Target, a tetratricopeptide repeat protein from Cytophagales: MQEERLKILLQYLEEEPDEPFNIYGVAMEYLNSNPGKALFYLEQLLNEHPDYVPTYYHAAALYFEMEQFERAKEVYKKGIEIAHQKQNNRAYDELKRAYRMFLDEIE

Starting antibody Fv, numbered sequentially along each chain: VH: QVQLQQPGAELVKPGASVKLSCKASGYTFTKHDMHWVKQRPGRGLEWIGRISPRKDLIKYNEKFKSKATLTVDKPSSTAYMQLSSLTSEDSAVYYCARADPTALYAFRYWGQGTTLTVSS VL: QAVVTQESALTTSPGETVTLTCRSSTGAVANGYLANWVQEKPDHLFTGLIGGTDDRLPGVPARFSGSLIGDKAALTITGAQTEDEAIYFCALSTVNSWVFGGGTKLTVL

Computed backbone of the complex, before any changes:
């Protein structure tokens, strides 16, 4: 079930390892079951595909869950900036709300 | 059979540059990242960086960012690392290591290493 | 930034189970690190053993396994053999970078 989906996603990644959608798909599949592997792929996206907007919400949230607060803050701020530059209003609003909640939580 | 061929030794003078090679065979060169690793006698290993041959994507260890330059030549399936402004601290064995396509297995296959001696 | 620490040396005997550990100065390995384990045999012969912390690479003997133990990554050799005498390095992934430990010299007597 989850294992079969992961196998398929890993196959896509092996075929096109630089496609951000493929990296993201694998990261999402690991997000709950293996947060370390999820973060590995999200960090790859942050570094190699900084314009891939879907990365930022999940990477920042995972850094926050791992109590890496300075990294979470940096990722939220960068994601808001990128979403604004790409005129992605939905992601922009979502990231701003998440960032506000994050700031309230770490005070 | 995956093979990473490196010259056995290089002798260079302080202040010069050297370009170390890693010729790959037995796999599709463009599908796998190549890592570079430094080993000084008795000092363990240092990760220098990696290069993705297909996209020319490069990540450096910050310690080596001004020292090393990674490139590839796709037609010859060869990865290169140029080291600049050489000092005695650069004398070491340098390895290339190939990752798997998913990148989780960064150091699966290794070259035999090139021993670089920086000496006057 | 991170310092990765391994035992400098361990001694075991054929048939025994031995565990090598790998820790980060900046936090628990489970909190944002992935480990690779690499074996160095004489004449600079390096071979990958474990990736993704717990994934044994194809062709690696089943006696090698990777895991998390407390705050550390661990390499366990179940039923050590004389040919396992080698230096074992871990590398931890952190923020798109890899940091190697100092290596553990395993002696099998």
């Amino acid at each position: 079930m989850q294992e079969e989906r992961l196998k398929i996603l890993l196959q896509y990644l092996e075929e096109e390892p630089d496609e951000p959608f493929n990296i993201y798909g694998v990261a999402m599949e690991y997000l709950n079951s293996n947060p370390g592997k999820a973060l590995f792929y999200l960090e790859q996206l942050l570094n190699e595909h900084p314009d891939y907007v879907p990365t930022y919400y999940h990477a920042a949230a995972l850094y926050f869950e791992m109590e890496q607060f300075e990294r979470a803050k940096e990722v939220y701020k960068k994601g808001i900036e990128i979403a604004h530059q790409k005129q992605n209003n939905r992601a922009y609003d979502e990231l701003k709300r998440a960032y506000r909640m994050f700031l309230d939580e770490i005070e | 059979q995956v093979q990473l061929q490196q010259p056995g030794a290089e002798l260079v003078k302080p202040g010069a540059s050297v370009k170390l090679s890693c010729k790959a065979s037995g796999y599709t060169f463009t599908k796998h990242d190549m890592h570079w690793v430094k080993q000084r006698p008795g000092r363990g290993l240092e990760w220098i960086g990696r290069i993705s041959p297909r996209k020319d994507l490069i990540k450096y260890n910050e310690k080596f960012k001004s020292k090393a330059t990674l490139t590839v030549d796709k037609p010859s399936s060869t990865a290169y690392m140029q080291l600049s402004s050489l000092t005695s601290e650069d004398s070491a064995v340098y390895y290339c290591a190939r990752a798997d396509p998913t990148a989780l297995y960064a150091f699966r296959y290794w070259g035999q290493g090139t021993t670089l001696t920086v000496s006057s | 930034q991170a310092v990765v620490t391994q035992e400098s040396a361990l001694t075991t005997s054929p048939g025994e189970t031995v565990t090598l550990t790998c820790r980060s100065s900046t936090g628990a390995v489970a909190n944002g690190y992935l480990a690779n384990w690499v074996q160095e045999k004489p004449d600079h012969l390096f071979t990958g053993l474990i990736g993704g912390t717990d994934d044994r690479l194809p062709g690696v003997p089943a006696r090698f396994s990777g895991s998390l133990i407390g705050d550390k990554a661990a390499l366990t050799i179940t039923g050590a053999q004389t040919e396992d005498e080698a230096i074992y390095f871990c590398a931890l992934s952190t923020v798109n970078s890899w940091v190697f430990g100092g290596g553990t010299k395993l002696t099998v007597l």

All structures and binding outcomes here are computed predictions, and none comes from an experiment.

## Round 1

VL Leu34Tyr + VL Asn96Lys is predicted to be a heavy loser for binding relative to the starting design, the initial reference. In the reference, VL Leu34 (CDR-L1) rests against target Gly36, Lys37 and Phe40, while VL Asn96 (CDR-L3) hydrogen-bonds to the target Glu43 backbone and contacts Asn47. The variant cannot be placed reliably on the target, so its new contacts are unknown.

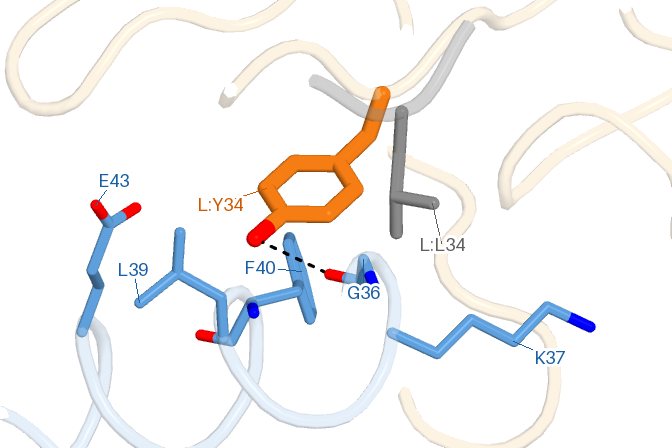
VL Leu34Tyr near target Gly36, Lys37 and Phe40, with the old side chain gray, the new one orange and target residues blue. Only one of the repeated predictions is pictured each time, with dashes for its possible hydrogen bonds; the text follows the consensus of the predictions, so the two can differ.

## Round 2

VH Thr102Leu + VL Asp55Trp is annotated by the prediction as strongly affinity-lowering. VH Thr102 (CDR-H3) lies against target Leu13 and hydrogen-bonds through its backbone to Tyr41. VL Asp55 (CDR-L2) forms a salt bridge with target Lys37, which tryptophan cannot retain. That loss may contribute, but no dependable model of the complex emerges.

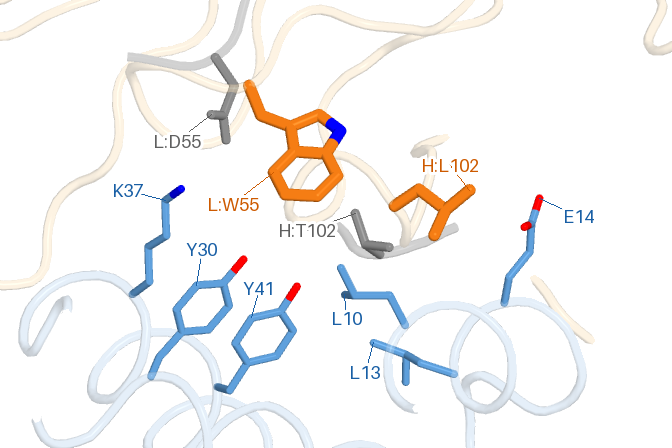
VH Thr102Leu + VL Asp55Trp near target Leu13, Lys37 and Tyr41.

## Round 3

For VL Leu34Asp + VL Ser93Val, the predicted strength of binding shrinks sharply. Both original residues contact target Phe40, VL Ser93 doing so from CDR-L3. The variant's binding mode is unresolved. Although aspartate could in principle pair with target Lys37, it is probably a poor substitute for leucine against an aromatic ring.

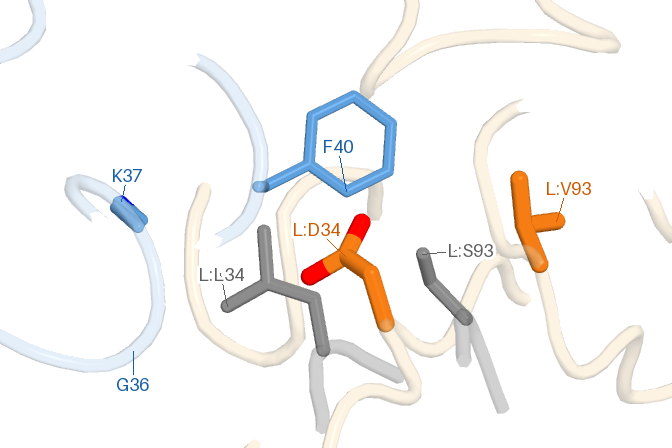
VL Leu34Asp + VL Ser93Val near target Gly36, Lys37 and Phe40.

## Round 4

After VH Leu104Phe + VL Leu34Lys, the predicted affinity is much lower. Both leucines lie against target Lys37 and Phe40, and VH Leu104 (CDR-H3) also reaches Tyr41. Phenylalanine may crowd this patch, and lysine brings a like charge toward target Lys37. Without a trustworthy pose, neither explanation can be checked.

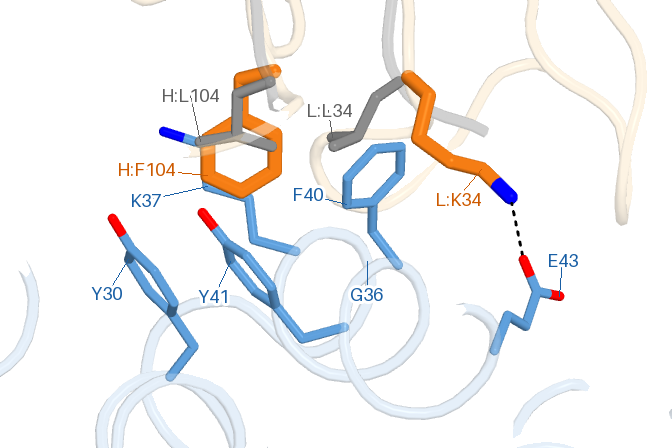
VH Leu104Phe + VL Leu34Lys near target Lys37, Phe40 and Tyr41.

## Round 5

VL Asn31Lys + VL Leu34Phe gives a predicted loss in affinity. VL Asn31 (CDR-L1) originally makes a backbone hydrogen bond to target Gln68, and the variant's contacts cannot be established. Phenylalanine preserves the hydrophobicity of VL Leu34, which hints that shape also matters there, although the lysine could equally be responsible.

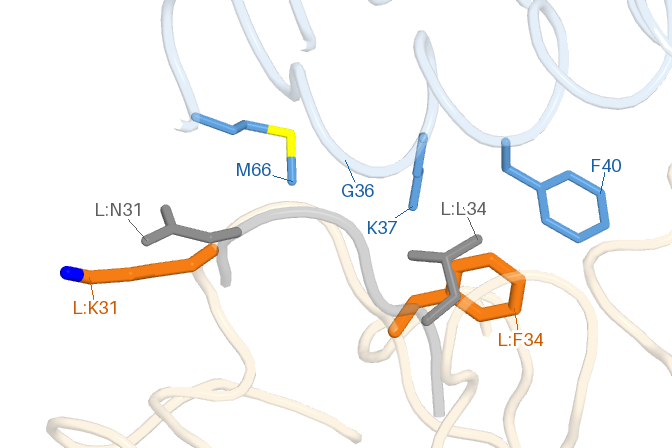
VL Asn31Lys + VL Leu34Phe near target Gly36, Lys37, Phe40 and Met66.

## Round 6

The prediction marks VL Gly32Leu + VL Leu34Tyr as a loser for binding by a wide margin. VL Gly32 (CDR-L1) only grazes target Leu39, Met66 and Gln68, and whether leucine reaches further is unknown because the pose is uncertain. Aromatic, acidic and basic replacements of VL Leu34 have all accompanied losses. This suggests a preference for a compact aliphatic side chain, though none is tested alone.

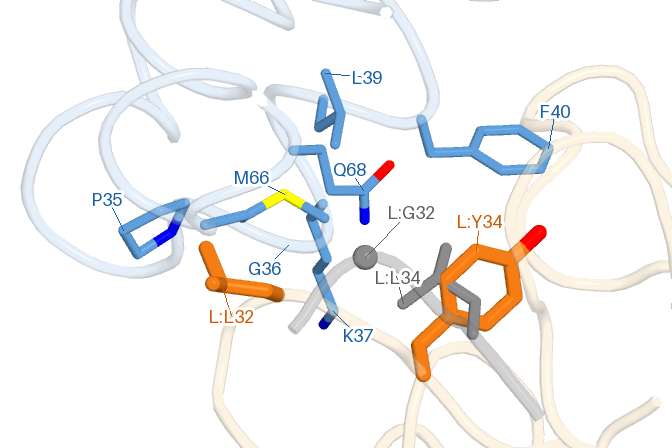
VL Gly32Leu + VL Leu34Tyr near target Leu39, Phe40, Met66 and Gln68.

## Round 7

VL Gly32Asp + VL Asn96Thr is computed to be affinity-lowering. VL Asp32 retains just a faint contact with target Gln68. VL Thr96 loses the hydrogen bond to the target Glu43 backbone and merely brushes Asn47, perhaps because its polar group has less reach. The bond from VL Asn31 to target Gln68 and the contact of VL Ser93 with target Phe40 also disappear, suggesting a general loosening of the light chain's hold.

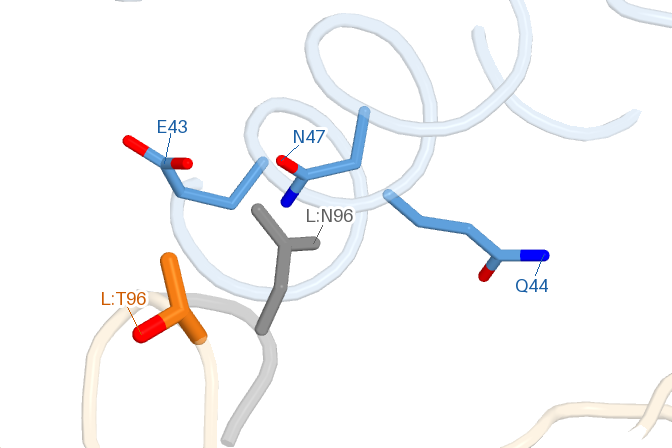
VL Asn96Thr near target Glu43, Gln44 and Asn47.

## Round 8

For VL Val95Pro + VL Asn96His, the predicted strength of binding persists at about the reference level. VL Val95 (CDR-L3) makes a backbone hydrogen bond to target Glu43, whereas proline, which lacks an amide hydrogen, simply rests against that residue. VL His96 only skims target Glu43 and Asn47, and VL Ser93 and Trp98 lose their packing with target Phe40. The contacts do not explain why these losses are tolerated, and the reference is unchanged.

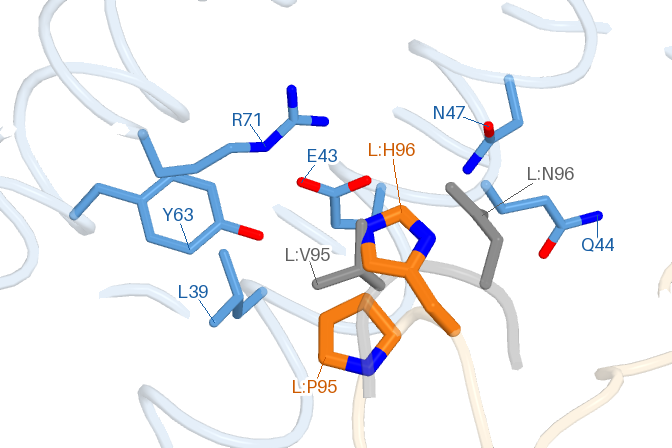
VL Val95Pro + VL Asn96His near target Glu43, Gln44 and Asn47.

## Round 9

After VH Arg54Ile + VH Lys55Arg, the predicted affinity is higher. In CDR-H2, VH Arg54 contacts target Pro17 and forms a salt bridge with Asp18, which VH Lys55 only leans against. In the variant, VH Ile54 lies against target Asp18 and VH Arg55 takes over the salt bridge, adding hydrogen bonds to target His49 and the Glu48 backbone. VH Lys31 (CDR-H1) now contacts target Pro17.

The guanidinium group, able to donate several hydrogen bonds, appears better placed at VH position 55. Both substitutions enter the reference.

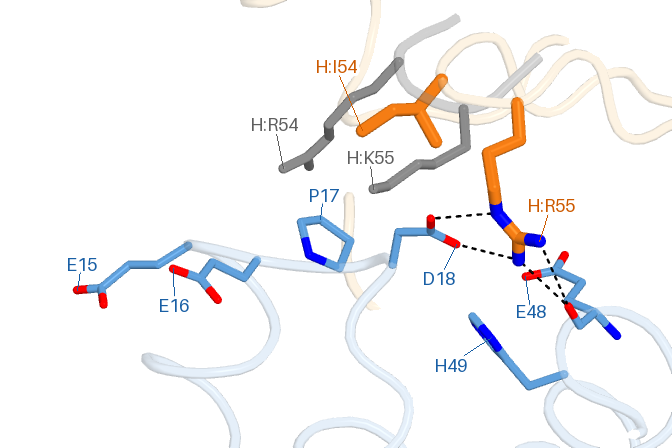
VH Arg54Ile + VH Lys55Arg near target Pro17, Asp18, Glu48 and His49.

## Round 10

VH Thr102Val + VL Gly52Ala gives a large predicted loss in affinity, with no credible bound structure. Valine is close to threonine in shape and, like leucine in round 2, lacks its hydroxyl. That group may matter, although the observed model shows VH Thr102 bonding to target Tyr41 through its backbone. Alternatively, VL Gly52 (CDR-L2), at the fringe of target Lys37, may have no room for a methyl group.

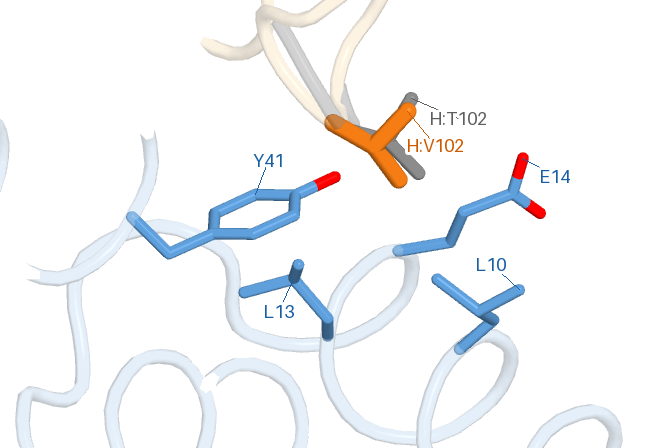
VH Thr102Val near target Leu10, Leu13, Glu14 and Tyr41.

## Round 11

VH Leu104Ala + VH Tyr105Gln is predicted to be a winner for binding. VH Ala104 keeps only target Phe40 from the leucine's patch, and neither residue at VH position 105 contacts the target consistently. VH Pro101 gains a backbone hydrogen bond to target Tyr41, and VH Thr102 reaches target Leu10. Packing is lost between VH Pro101 and target Glu14, VH Ala103 and target Phe40, and VH Arg55 and target Asp18.

Smaller side chains may let CDR-H3 settle differently against the helices, consistent with the loss that accompanies the bulkier VH Phe104 in round 4. The pair is carried forward.

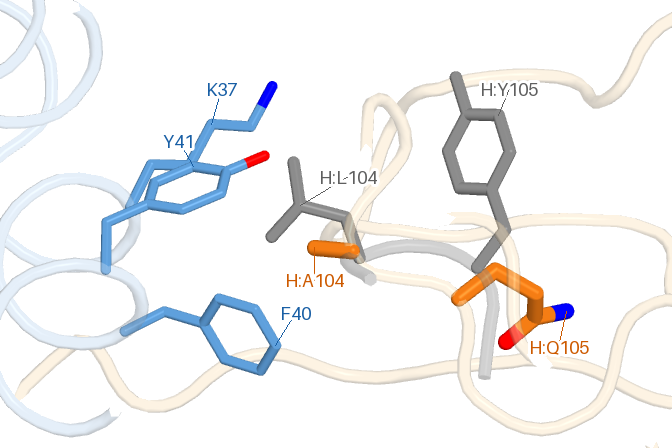
VH Leu104Ala + VH Tyr105Gln near target Lys37, Phe40 and Tyr41.

## Round 12

VH Ser52Tyr + VH Ala103Ile is annotated by the prediction as affinity-enhancing. VH Ser52 (CDR-H2) hydrogen-bonds to target Glu48, whereas the longer tyrosine lies against both Asp18 and Glu48 and hydrogen-bonds to Asp18. VH Ile103, like the alanine, makes only marginal contact with target Tyr41.

Nearby, VH Lys31 trades a hydrogen bond to the target Glu15 backbone for a salt bridge with Glu16. VH Ala104 gains a backbone hydrogen bond to target Tyr41, and VH Gln105 meets target Phe40. VH Arg55 releases the target Glu48 backbone, and VL Leu34 leaves target Gly36. The tyrosine offers the more direct explanation, but its effect is not isolated. This variant becomes the reference.

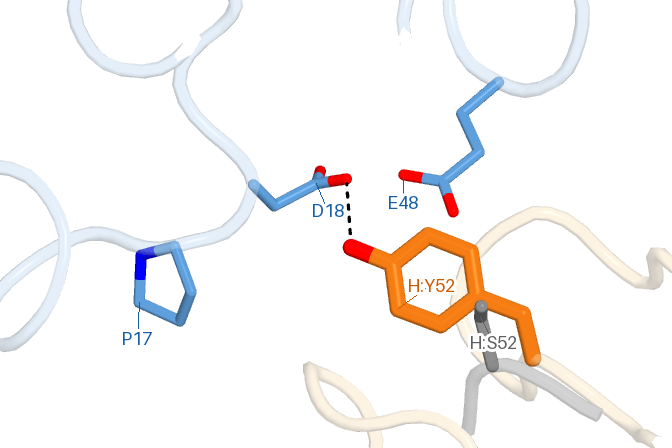
VH Ser52Tyr near target Pro17, Asp18 and Glu48.

## Round 13

For VH Pro101Gly + VL Ser93His, the predicted strength of binding shrinks markedly. Glycine keeps the backbone hydrogen bond to target Tyr41 but gives up the proline's contact with target Pro17. VL His93 engages target Phe40 more fully than serine and hydrogen-bonds to Glu43, and further contacts appear with target Leu39, Asn47 and Glu48.

However, VH Thr102 loses target Leu10, VH Ala104 loses its bond to target Tyr41, and VH Gln105 loses target Phe40. Proline's rigidity may hold CDR-H3 in a shape that matters more than the added contacts.

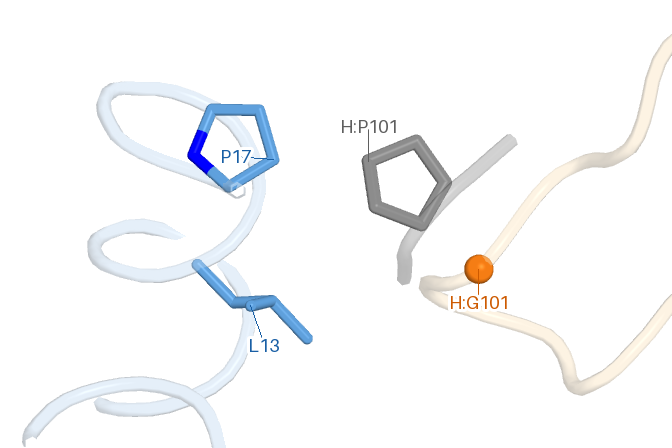
VH Pro101Gly near target Leu13 and Pro17.

## Round 14

After VL Val95Pro + VL Ser97Leu, the predicted affinity is about the same. Proline covers target Phe40, Glu43 and Gln44 as valine now does, and neither residue at VL position 97 has a lasting target contact. As in round 8, proline appears acceptable at VL position 95. The reference is retained.

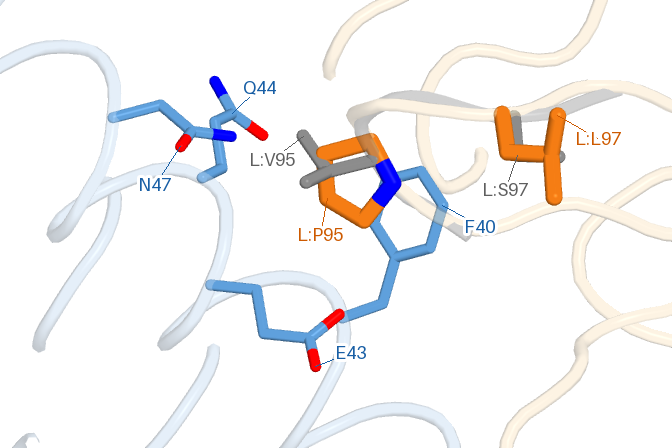
VL Val95Pro + VL Ser97Leu near target Phe40, Glu43 and Gln44.

## Round 15

VH Asp33Tyr + VH Asp100Arg gives a predicted loss in affinity. VH Asp33 (CDR-H1) sits close to the like-charged target Glu48, which tyrosine instead contacts and hydrogen-bonds to. VH Asp100 (CDR-H3) has no stable target partner, while arginine forms a salt bridge with target Glu14, and VH Thr102 adds a hydrogen bond to the same glutamate. These apparently favorable changes do not explain the outcome. One or both aspartates may support the antibody's own loop structure.

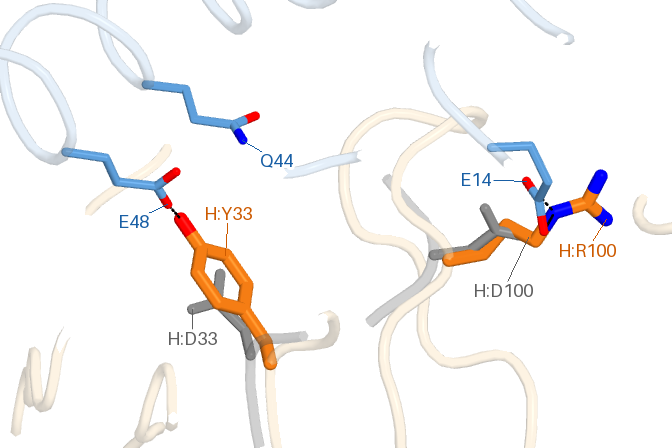
VH Asp33Tyr + VH Asp100Arg near target Glu14, Gln44 and Glu48.

## Round 16

VH Tyr52Ser + VH Gln105Tyr, which restores two starting residues, is predicted to be a loser for binding. Serine again hydrogen-bonds to target Glu48 but leaves Asp18, while VH Lys31 and Arg55 regain backbone partners at target Glu15 and Glu48, respectively. VH Tyr105 spreads over target Phe40, Tyr41 and Gln44, where glutamine contacts only Phe40.

Meanwhile, VH Pro101 loses target Pro17, and VH Thr102 loses both target Leu13 and its bond to Tyr41. The larger ring may displace the rest of CDR-H3, although the two reversions cannot be separated.

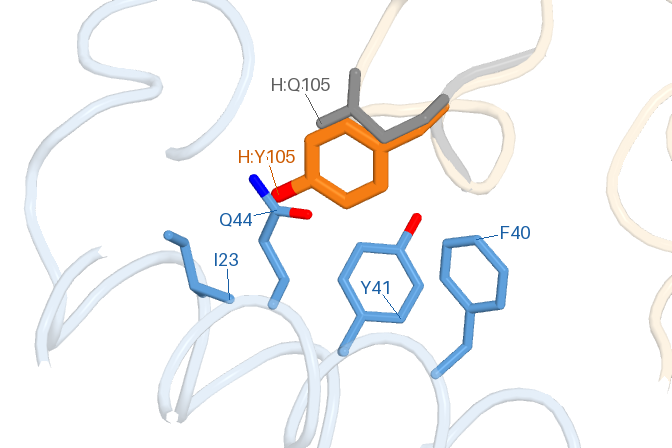
VH Gln105Tyr near target Phe40, Tyr41 and Gln44.

## Final design

The best design is the round 12 variant, VH Ser52Tyr + Arg54Ile + Lys55Arg + Ala103Ile + Leu104Ala + Tyr105Gln, with VL unchanged. It is predicted to bind far better than the starting design, through a confidently modelled interface.

Final sequence: VH: QVQLQQPGAELVKPGASVKLSCKASGYTFTKHDMHWVKQRPGRGLEWIGRIYPIRDLIKYNEKFKSKATLTVDKPSSTAYMQLSSLTSEDSAVYYCARADPTIAQAFRYWGQGTTLTVSS VL: QAVVTQESALTTSPGETVTLTCRSSTGAVANGYLANWVQEKPDHLFTGLIGGTDDRLPGVPARFSGSLIGDKAALTITGAQTEDEAIYFCALSTVNSWVFGGGTKLTVL

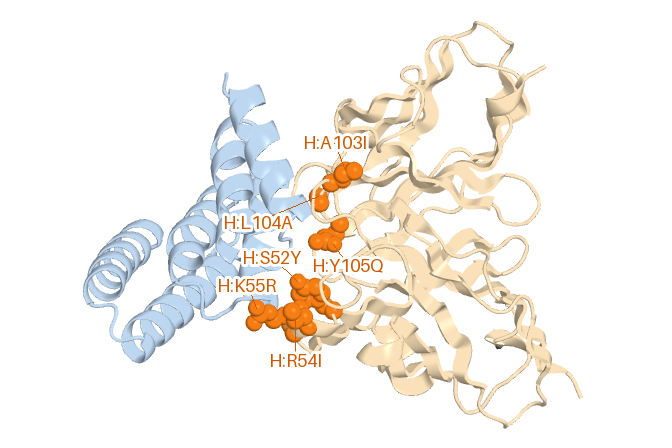
The whole final complex, with the target pale blue, the binder pale orange and side chains that differ from the start as orange spheres.

## What the predictions favor

Against the target's helices, the predictions favor a closely seated CDR-H3. Rigid VH Pro101, hydroxyl-bearing Thr102 and small Ala104 all make backbone hydrogen bonds to target Tyr41, and VH Thr102 also covers target Leu10, Leu13 and Glu14. Target Phe40 is surrounded by VH Ala104 and Gln105 together with the nonpolar VL Leu34, Val95 and Trp98. Proline is tolerated at VL position 95, beside VL Asn96, which hydrogen-bonds to target Asn47.

The charged sites favor complementary partners: VH Lys31 for target Glu16, VH Arg55 for target Asp18, VH Arg50 for target Glu48, and VL Asp54 and Asp55 for target Lys37. VH Tyr52 spans target Asp18 and Glu48, with VH Ile54 and Leu57 providing nonpolar packing alongside.

The predictions disfavor aromatic or charged residues at VL position 34, aliphatic replacements of VH Thr102, glycine at VH position 101, aromatic bulk at VH positions 104 and 105, and removal of the charge at VL position 55. Each caution rests on paired substitutions and is therefore an inference. Added contacts alone do not ensure higher predicted affinity, particularly when CDR-H3 loses its own.